The surface covered by this antibody fragment was a stretch of helix, the strand beside it and part of a neighbouring helix, all on an elongation factor EFG domain-containing protein. Every structure and binding outcome described here was predicted by computer, and none was measured.

The target sequence was: MVSACVSRCMLKALKLAGGQLLEPLMSLEITLGEEHLSPVLADLAQRRGAIHDVQTRHDNKVVLASVPLAEMMGYSTVLRTLTSGNGTFSLQLSSYEAMSSQDQNTLLRKMGGLA

The starting antibody was: VH: QVQLQQSGPGLVKPSGTLSLTCAVSGASVSSSAFWSWVRQSPGRGLEWIGGILSDIGADYSPSLKSRVTMSVDQPKNQFSLHLTSVTAADTAVYYCARFTGYLDYWGQGTLVTVSS VL: DIQLTQSPSSLSVSVGDRVTITCRASQAIMNYLAWYQQKPGKAPKLLLYAASNLQSGVPSRFSGSGSGTDFTLTISSLQPEDFATYYCQHTLFPLFFGGGTKVEIK

Predicted complex (target, then binder):
């Protein structure tokens, strides 16, 4: 099932450094129409996203952000809904970042609940 | 602990400009959040006015968009609301709040009365 | 614009009662809904986010359910401190609040 596979992929993606969990931080680029910009930015804020820039290309907006991989589960469906099918995105691994105790506990509970 | 502290005059003359400032502690106004304003009046309940995402952009309620602007003062770690051409209908309690997918921290509220 | 209709507009209830408040969106909003509690003279306080997630520090007697268009806030056994006005809010910009539900003592 997709959920179980996602949990195992997340476990493999996590790193330990001196007893600290590190999670992958993804570089995210989203292309969308201006009328969808605010909903997409607001959703990214909820996903612990850091928005770095919003650029204009012709009639489209391009959002450049960093988002933890854990927050990108199911994102293609969410973006399609928020943009009425007109938004596209790409992801690249950027770095590994230390997790707060709260975020570590939340992630571990999610992974435990899926197992 | 994030705290939001509001300041600004509580009385504004008709046709004037309502101006409020929200000082933020425990977080940076440069963080990726919409620093927002909400107002509340007895006849209309809670109404979102808009929010500003650092120097990237702002979004405003459609009904107020023509009269509202927001700004961020990064050195002072503050954000501000300006509502022009006010009338008695703009009399309300004004709140600042942080939006991170929901409005998680709120200021104390400022009653602004529009009266001559 | 996505409208939210809360019902009822007010409730007259007793301590210990089970309270259910509903919120209906004019179009599907997935689980992008929050619930707030407001007491007189105070700012609203976040209770639930993403329809069903309890904010830190909120008692477990509060719960939320729903997705799409129909959402509920439930207080399983009302306590004296729960007399307040409750608002739903969808979290898709531009943001809109429901009209509120005043929960008052019978």
């Amino acid at each position: 099932m997709v959920s179980a596979c996602v949990s195992r992929c997340m476990l493999k993606a996590l790193k330990l450094a001196g007893g600290q969990l590190l999670e992958p931080l993804m570089s995210l680029e989203i292309t969308l129409g201006e009328e969808h910009l605010s909903p997409v930015l607001a959703d990214l804020a909820q996903r612990r996203g850091a928005i770095h820039d919003v650029q204009t290309r012709h009639d489209n907006k391009v959002v450049l952000a960093s988002v933890p991989l854990a927050e990108m589960m199911g994102y293609s469906t969410v973006l399609r809904t928020l943009t009425s099918g007109n938004g596209t995105f790409s992801l690249q691994l950027s770095s590994y970042e230390a997790m707060s105790s709260q975020d570590q506990n939340t992630l571990l509970r999610k992974m435990g609940g899926l197992a | 602990q994030v705290q939001l502290q509001q300041s600004g005059p509580g009385l504004v003359k008709p046709s004037g400009t309502l101006s409020l400032t929200c000082a933020v502690s425990g977080a940076s106004v440069s963080s990726s959040a919409f620093w927002s304003w909400v107002r509340q009046s007895p006849g209309r309940g809670l109404e979102w006015i808009g929010g500003i995402l650092s120097d990237i952009g702002a979004d405003y309620s459609p009904s107020l968009k023509s009269r509202v602007t927001m700004s961020v003062d990064q050195p002072k770690n503050q954000f501000s609301l300006h509502l022009t051409s006010v009338t008695a209908a703009d009399t309300a309690v004004y709140y600042c709040a942080r939006f991170t997918g929901y409005l998680d921290y709120w200021g104390q509220g400022t009653l602004v009365t529009v009266s001559s | 614009d996505i409208q939210l209709t809360q019902s009822p507009s007010s409730l007259s209830v007793s301590v210990g009662d089970r309270v259910t408040i509903t919120c209906r969106a004019s179009q599907a909003i997935m689980n992008y809904l929050a619930w707030y509690q407001q007491k007189p003279g105070k700012a609203p306080k976040l209770l639930l986010y993403a329809a069903s997630n309890l904010q830190s520090g909120v008692p477990s007697r509060f719960s939320g359910s729903g997705s799409g268009t129909d959402f509920t806030l439930t207080i399983s056994s009302l306590q004296p401190e729960d007399f307040a006005t409750y608002y739903c809010q969808h979290t898709l910009f531009p943001l809109f609040f429901g009209g509120g539900t005043k929960v008052e003592i019978k």

Numbering runs sequentially along each chain and follows no antibody scheme. Antibody residues carry VH or VL, and those without a chain label belong to the target. At the outset, VH lay against Ser38, Leu41 and Ala42 on the helix and Ala50, Ile51 and Val54 on the strand, while VL reached Ser38, Ala42, Asp43, Arg47 and Thr81. Each variant was made from the running best and compared with it.

We begin in CDR-H1 with VH Ser32→Arg. The serine packed against Ala50 and hydrogen-bonded to the backbone of Ile51. This variant was predicted to bind more weakly than the starting design. Its placement on the target was too uncertain to read contacts from, but a long, charged side chain probably could not reproduce the serine's short-range bond.

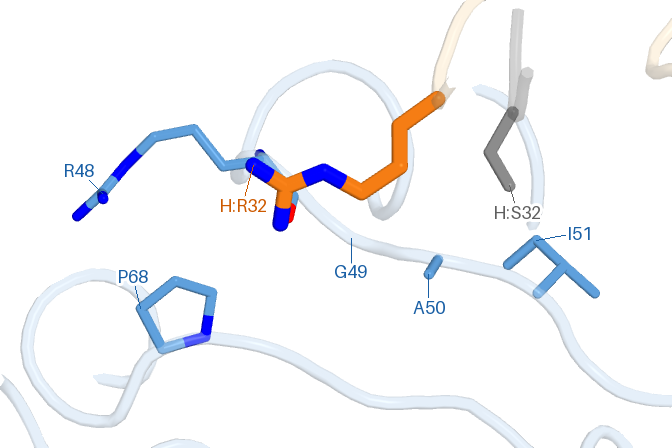
VH Ser32→Arg near Gly49, Ala50 and Ile51, with the old side chain in gray, the new one in orange and target residues in blue. Each close-up shows one of several predicted models, with close polar atoms joined by dashes; the discussion ignores those that don't recur across predictions.

In CDR-L3, VL Phe93→Tyr added a hydroxyl to a ring that rested on Ser38 and Ala42. The variant ranked lower, and no reliable arrangement of the complex emerged. The added group may have crowded the helix or been buried without a hydrogen-bonding partner.

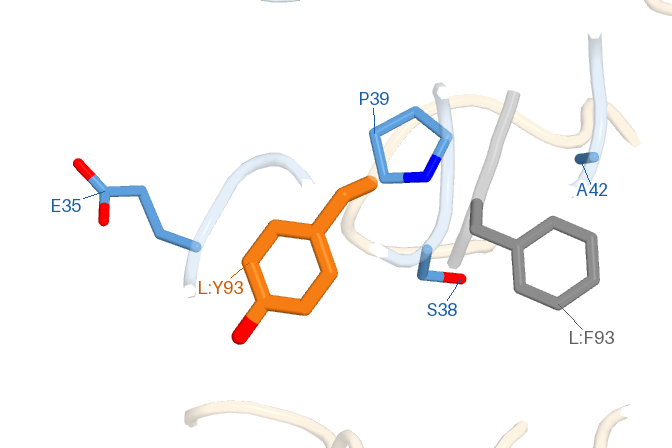
VL Phe93→Tyr beside Ser38, Pro39 and Ala42.

VH Ser32→Gly removed the side chain that sat by Ala50 and the Ile51 backbone. It scored below the starting design, with its binding geometry unresolved. Glycine can hardly cause crowding, so the likelier costs were the missing hydroxyl and a floppier loop.

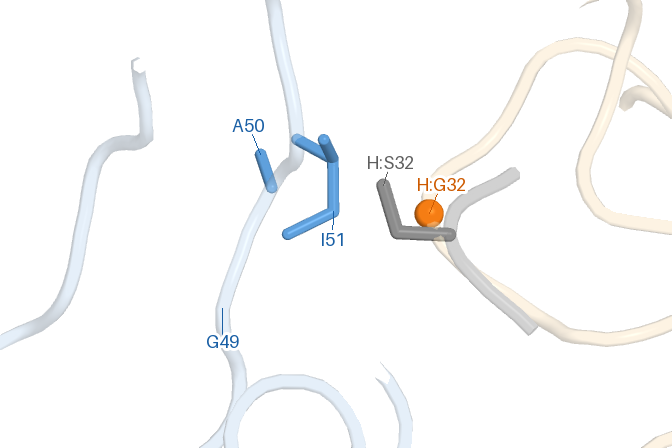
VH Ser32→Gly next to Gly49, Ala50 and Ile51.

VH Gly101→Leu placed a side chain in CDR-H3, where the glycine only grazed Ala42 and Gln46. The mutation was predicted to diminish binding. No dependable structure showed why, though leucine may have lacked room, or the loop may have needed a backbone shape that glycine adopts easily.

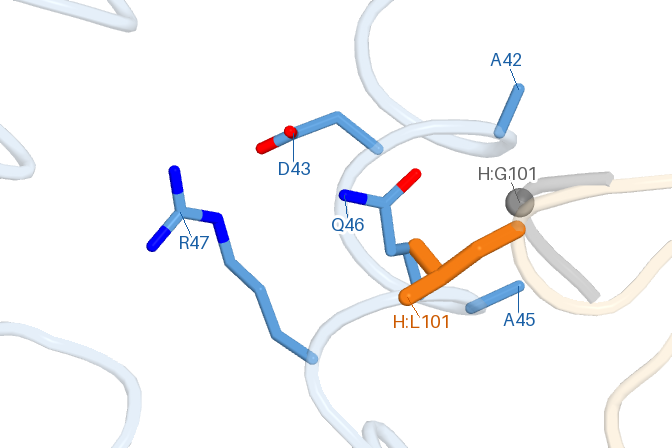
VH Gly101→Leu laid onto the earlier design's pose, near Ala42, Ala45 and Gln46.

In CDR-H2, VH Ile56→Glu replaced a residue that leaned on Ile51 and Val54. This variant ranked lower and could not be positioned with confidence. A carboxylate gives up favorable contact with water when buried, and these two hydrocarbon side chains presumably offered little in return.

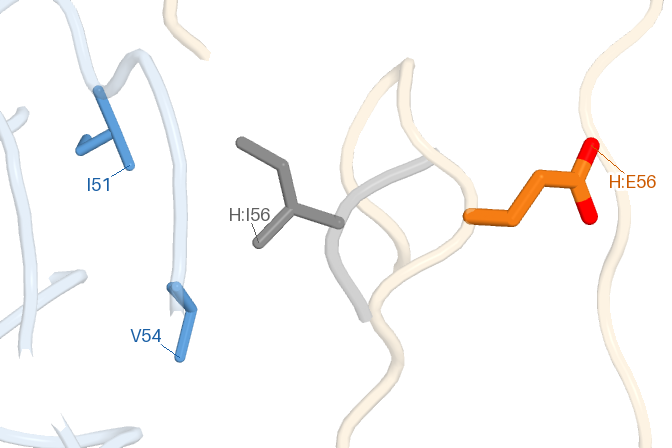
VH Ile56→Glu laid onto the earlier design's pose, facing Ile51 and Val54.

VH Ile56→Leu exchanged the same partner of Ile51 and Val54 for its isomer. Weaker binding was predicted here too, again without trustworthy contacts. Hydrophobicity alone therefore seemed insufficient. Isoleucine branches next to the backbone, unlike leucine or glutamate, and that shape may have suited the strand.

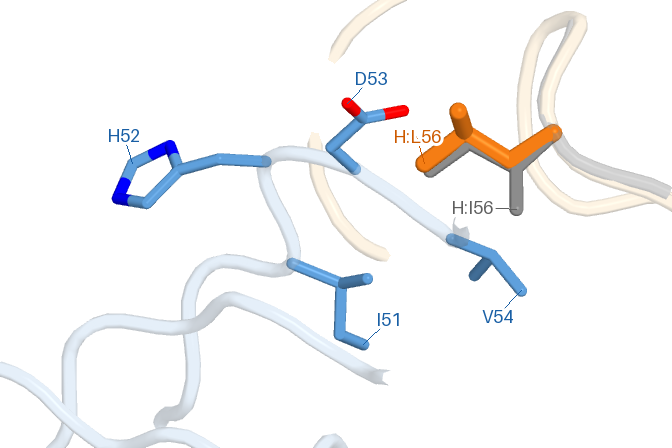
VH Ile56→Leu alongside the strand from Ile51 to Val54.

Over in CDR-L1, VL Tyr32→Arg replaced a tyrosine that packed on Asp43 and hydrogen-bonded to both Asp43 and Arg47. The variant scored below the starting design, and its orientation remained in doubt. Arginine could in principle pair with Asp43, but it sacrificed the ring and may have been repelled by Arg47.

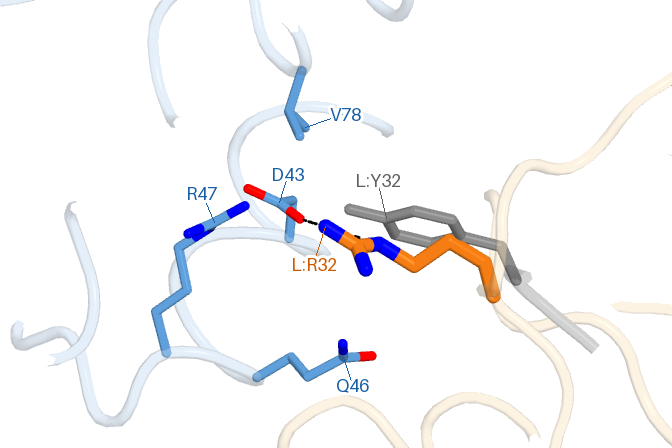
VL Tyr32→Arg near Asp43, Gln46 and Arg47.

In the same loop, VL Met30→Arg put a charge where methionine lay against Thr81. It was predicted to bind more weakly. With no settled structure to inspect, one can only suggest that this spot on the neighbouring helix suited a nonpolar side chain better.

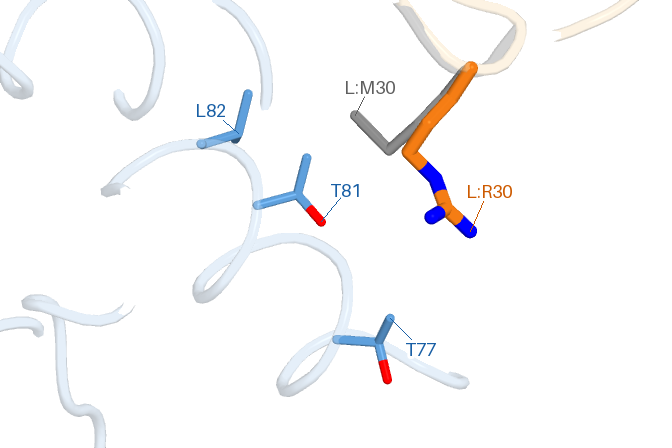
VL Met30→Arg laid onto the earlier design's pose, by Thr77, Thr81 and Leu82.

VL Tyr32→Gln put a neutral amide in place of the tyrosine that engaged Asp43 and Arg47. It ranked lower, and the modelled complex was again unreliable. Charge could not explain both results at this position. More plausibly, neither flexible side chain matched a rigid ring that packs while holding a hydroxyl in place.

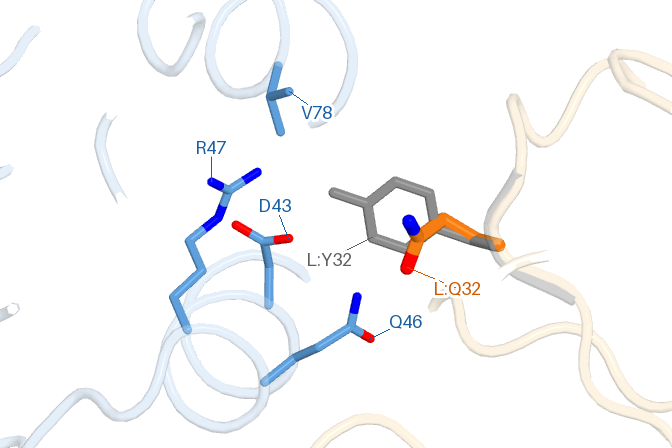
VL Tyr32→Gln laid onto the earlier design's pose, near Asp43, Gln46 and Arg47.

Back in CDR-H2, VH Gly57→Tyr changed a residue with no consistent contact with the target. This variant was predicted to bind far more tightly and became the running best. The tyrosine packed against Leu37, Ser38 and Leu41 and hydrogen-bonded to Ser38, while its neighbour VH Ile56 traded Ile51 for Asp53. The gain probably came from covering unused hydrophobic surface on the helix with a side chain that could also engage the serine.

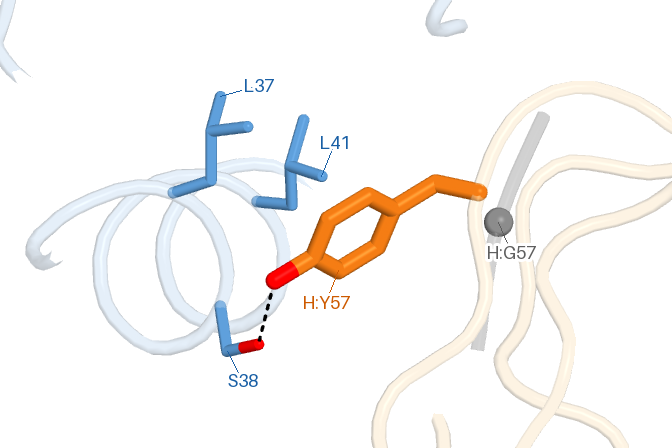
VH Gly57→Tyr with Leu37, Ser38 and Leu41.

With that tyrosine in place, VH Thr100→Val swapped a hydroxyl for a methyl group in CDR-H3, where the threonine only brushed Ala45 and Gln46. The variant scored above the running best and replaced it. Valine itself made only glancing contact with Ala42, Ala45 and Gln46. Elsewhere, however, VH Phe34 came to rest on Ala42, VH Tyr102 met Gln46, and VH Ile56 returned from Asp53 to Ile51. The benefit may thus have been indirect, through the way the loops settled.

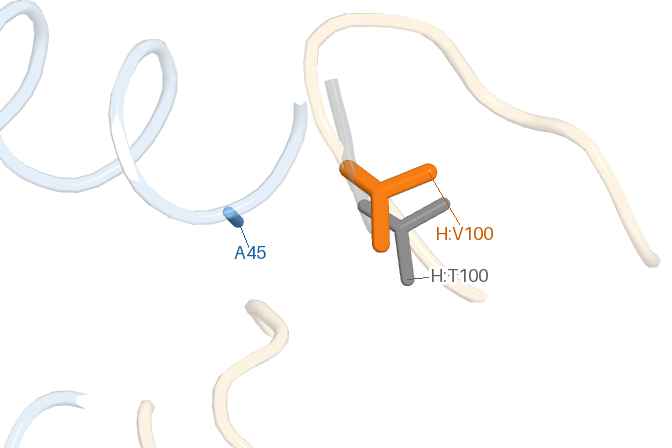
VH Thr100→Val close to Ala45.

Carrying both mutations forward, VH Leu53→Phe enlarged a CDR-H2 residue that packed on Ile51. Predicted binding was essentially unchanged, so the leucine stayed. The ring kept Ile51 and reached Leu41. VH Phe34 picked up Ser38, and VH Ser32 gained Ala45 and a hydrogen bond to the Gly49 backbone. But VH Ser32 lost Ala50 and VH Ile56 lost Ile51, so gains and losses may have cancelled.

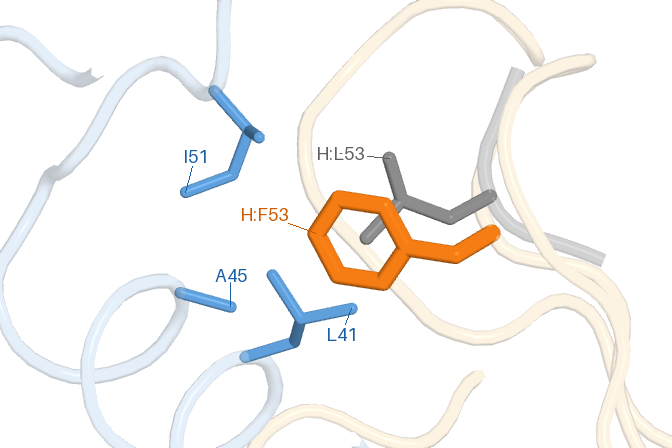
VH Leu53→Phe among Leu41, Ala45 and Ile51.

VL Phe93→Leu removed a ring that by now touched Ser38, Pro39 and Ala42. The mutation was predicted to boost binding and joined the other two in the running best. Leucine held on to Ser38 and Ala42, while VL Leu92 took over Pro39, VL Met30 reached Leu82 and VL Tyr32 packed on Asp43. Some contacts lapsed: VL Tyr32 with Leu82, VH Phe34 with Ala42 and VH Ile56 with Ile51. A nonpolar side chain smaller than phenylalanine or tyrosine perhaps let VL sit more snugly on the helix.

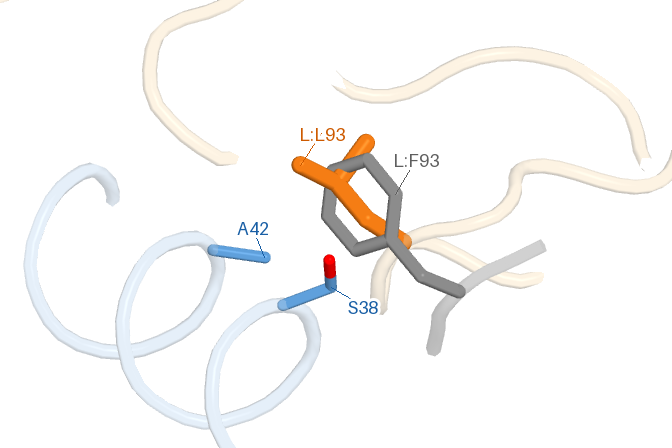
VL Phe93→Leu at Ser38 and Ala42, with the old binder laid onto the new pose.

VL Leu93→His then put a polar ring in place of that leucine on Ser38 and Ala42. The variant ranked far lower. Histidine touched Ser38 and Pro39 but left Ala42, and VL Leu92 lost both Pro39 and Asp43, although VL Tyr32 regained Leu82. Taken with tyrosine and phenylalanine, this suggested that rings fitted less well than leucine here, polar rings especially.

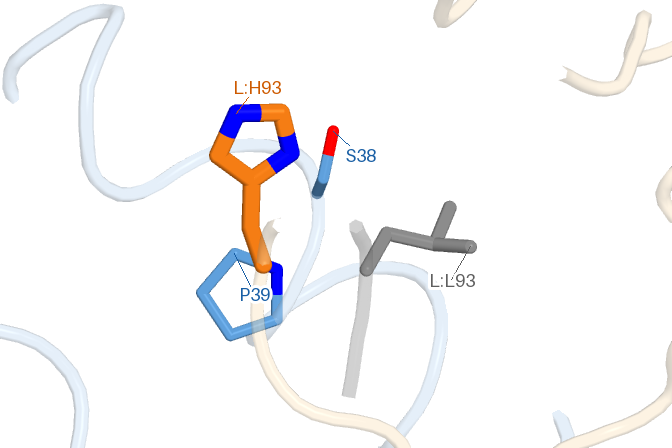
VL Leu93→His at Ser38 and Pro39, with the old binder laid onto the new pose.

VH Tyr102→Ser shortened the CDR-H3 residue that lay against Gln46. It scored below the running best. Serine made no lasting contact with the target, and VL Leu92 also came away from Asp43. The broad face of the tyrosine probably gave Gln46 a surface that serine was too small to supply.

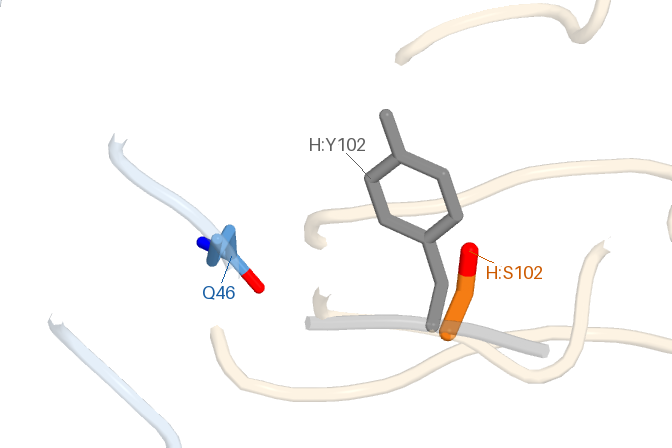
VH Tyr102→Ser opposite Gln46.

VH Ser32→Leu put a hydrophobic side chain where serine still touched Ala50 and bonded to the Ile51 backbone. Much weaker binding was predicted. Yet the leucine packed widely, on Leu44, Ala45, Gly49, Ala50 and Ile51, and its backbone hydrogen-bonded to that of Gly49. The bond to Ile51 was gone, however, and VH Tyr102 lost Gln46 and VL Leu92 lost Asp43, while VL Tyr32 picked up Leu82. Like arginine and glycine, leucine lacks a hydroxyl, which suggested that one well-placed polar group was worth more here than broad packing.

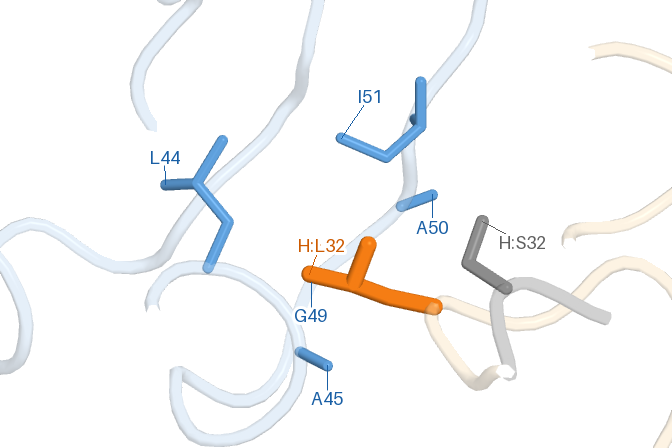
VH Ser32→Leu amid Leu44, Ala45, Gly49, Ala50 and Ile51.

In CDR-L3, VL Leu92→Ile moved the branch point of a side chain that rested on Pro39 and Asp43. This variant ranked lower than the running best. Isoleucine packed on Leu82 instead, and VH Tyr102 lost Gln46. VH Phe34, VH Leu53 and VH Ile56 gained Ala42, Leu41 and Ile51 respectively, apparently without making up the loss. Leucine's shape seemed better suited to following the helix.

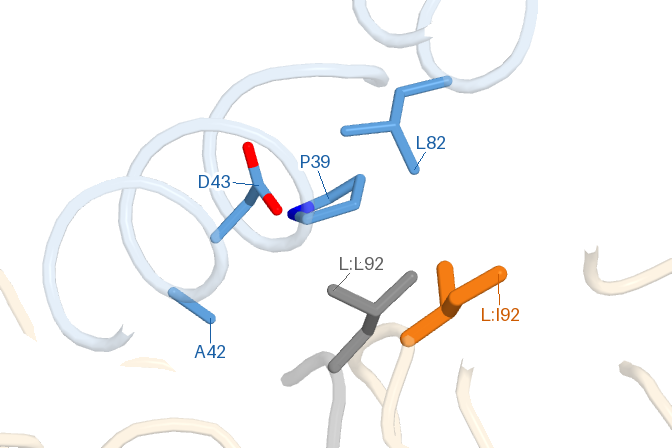
VL Leu92→Ile with Pro39, Ala42, Asp43 and Leu82.

In CDR-L2, VL Asn53→Tyr altered a residue that had no stable partner on the target. It ranked about level with the running best and was not kept. The tyrosine merely skimmed Lys110, probably burying too little surface to matter.

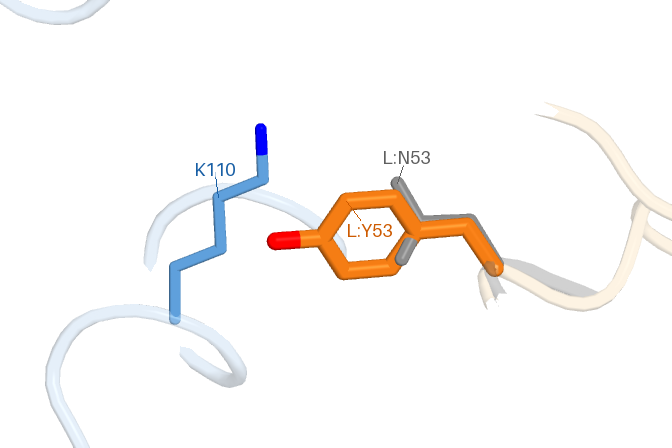
VL Asn53→Tyr near Lys110.

The best design overall therefore combined VH Gly57→Tyr/Thr100→Val with VL Phe93→Leu. It was predicted to bind far more tightly than the starting antibody, and its interface was modelled with confidence.

Its sequence was: VH: QVQLQQSGPGLVKPSGTLSLTCAVSGASVSSSAFWSWVRQSPGRGLEWIGGILSDIYADYSPSLKSRVTMSVDQPKNQFSLHLTSVTAADTAVYYCARFVGYLDYWGQGTLVTVSS VL: DIQLTQSPSSLSVSVGDRVTITCRASQAIMNYLAWYQQKPGKAPKLLLYAASNLQSGVPSRFSGSGSGTDFTLTISSLQPEDFATYYCQHTLLPLFFGGGTKVEIK

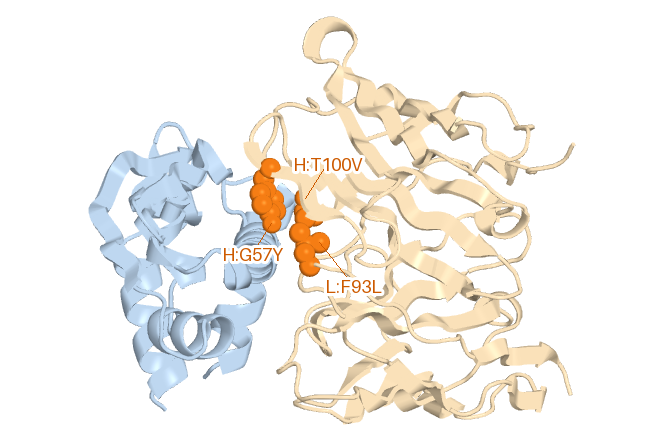
The whole final complex, with the target in pale blue, the antibody in pale orange and the side chains that differ from the start as orange spheres.

So what did this target want? Above all, the predictions favored close coverage of the helix from Leu37 to Gln46. That meant tyrosine at VH 57 to cover Leu37 and Leu41 and bond to Ser38, leucines at VL 92 and 93 along Ser38, Pro39, Ala42 and Asp43, and tyrosines at VL 32 and VH 102 for Asp43 and Gln46. In CDR-H3 they favored nonpolar valine at VH 100 and glycine at VH 101, whose backbone bonded to Gln46 in the final model. VH Phe34, VH Asp59 and VH Phe99 also touched this helix, and VL Ser56 bonded to Gln102, but these were never varied.

Along the strand, the predictions favored a small hydroxyl at VH 32 for the Ile51 backbone, branched isoleucine at VH 56, and either leucine or phenylalanine at VH 53. On the neighbouring helix, they preferred methionine to arginine at VL 30, against Thr81 and Leu82. They disfavored every charged side chain introduced, polar rings at VL 93, the loss of the tyrosines at VL 32 and VH 102, and even swaps between leucine and isoleucine at VH 56 and VL 92. The largest predicted gain came from filling an empty spot beside the helix while leaving the anchoring side chains in place.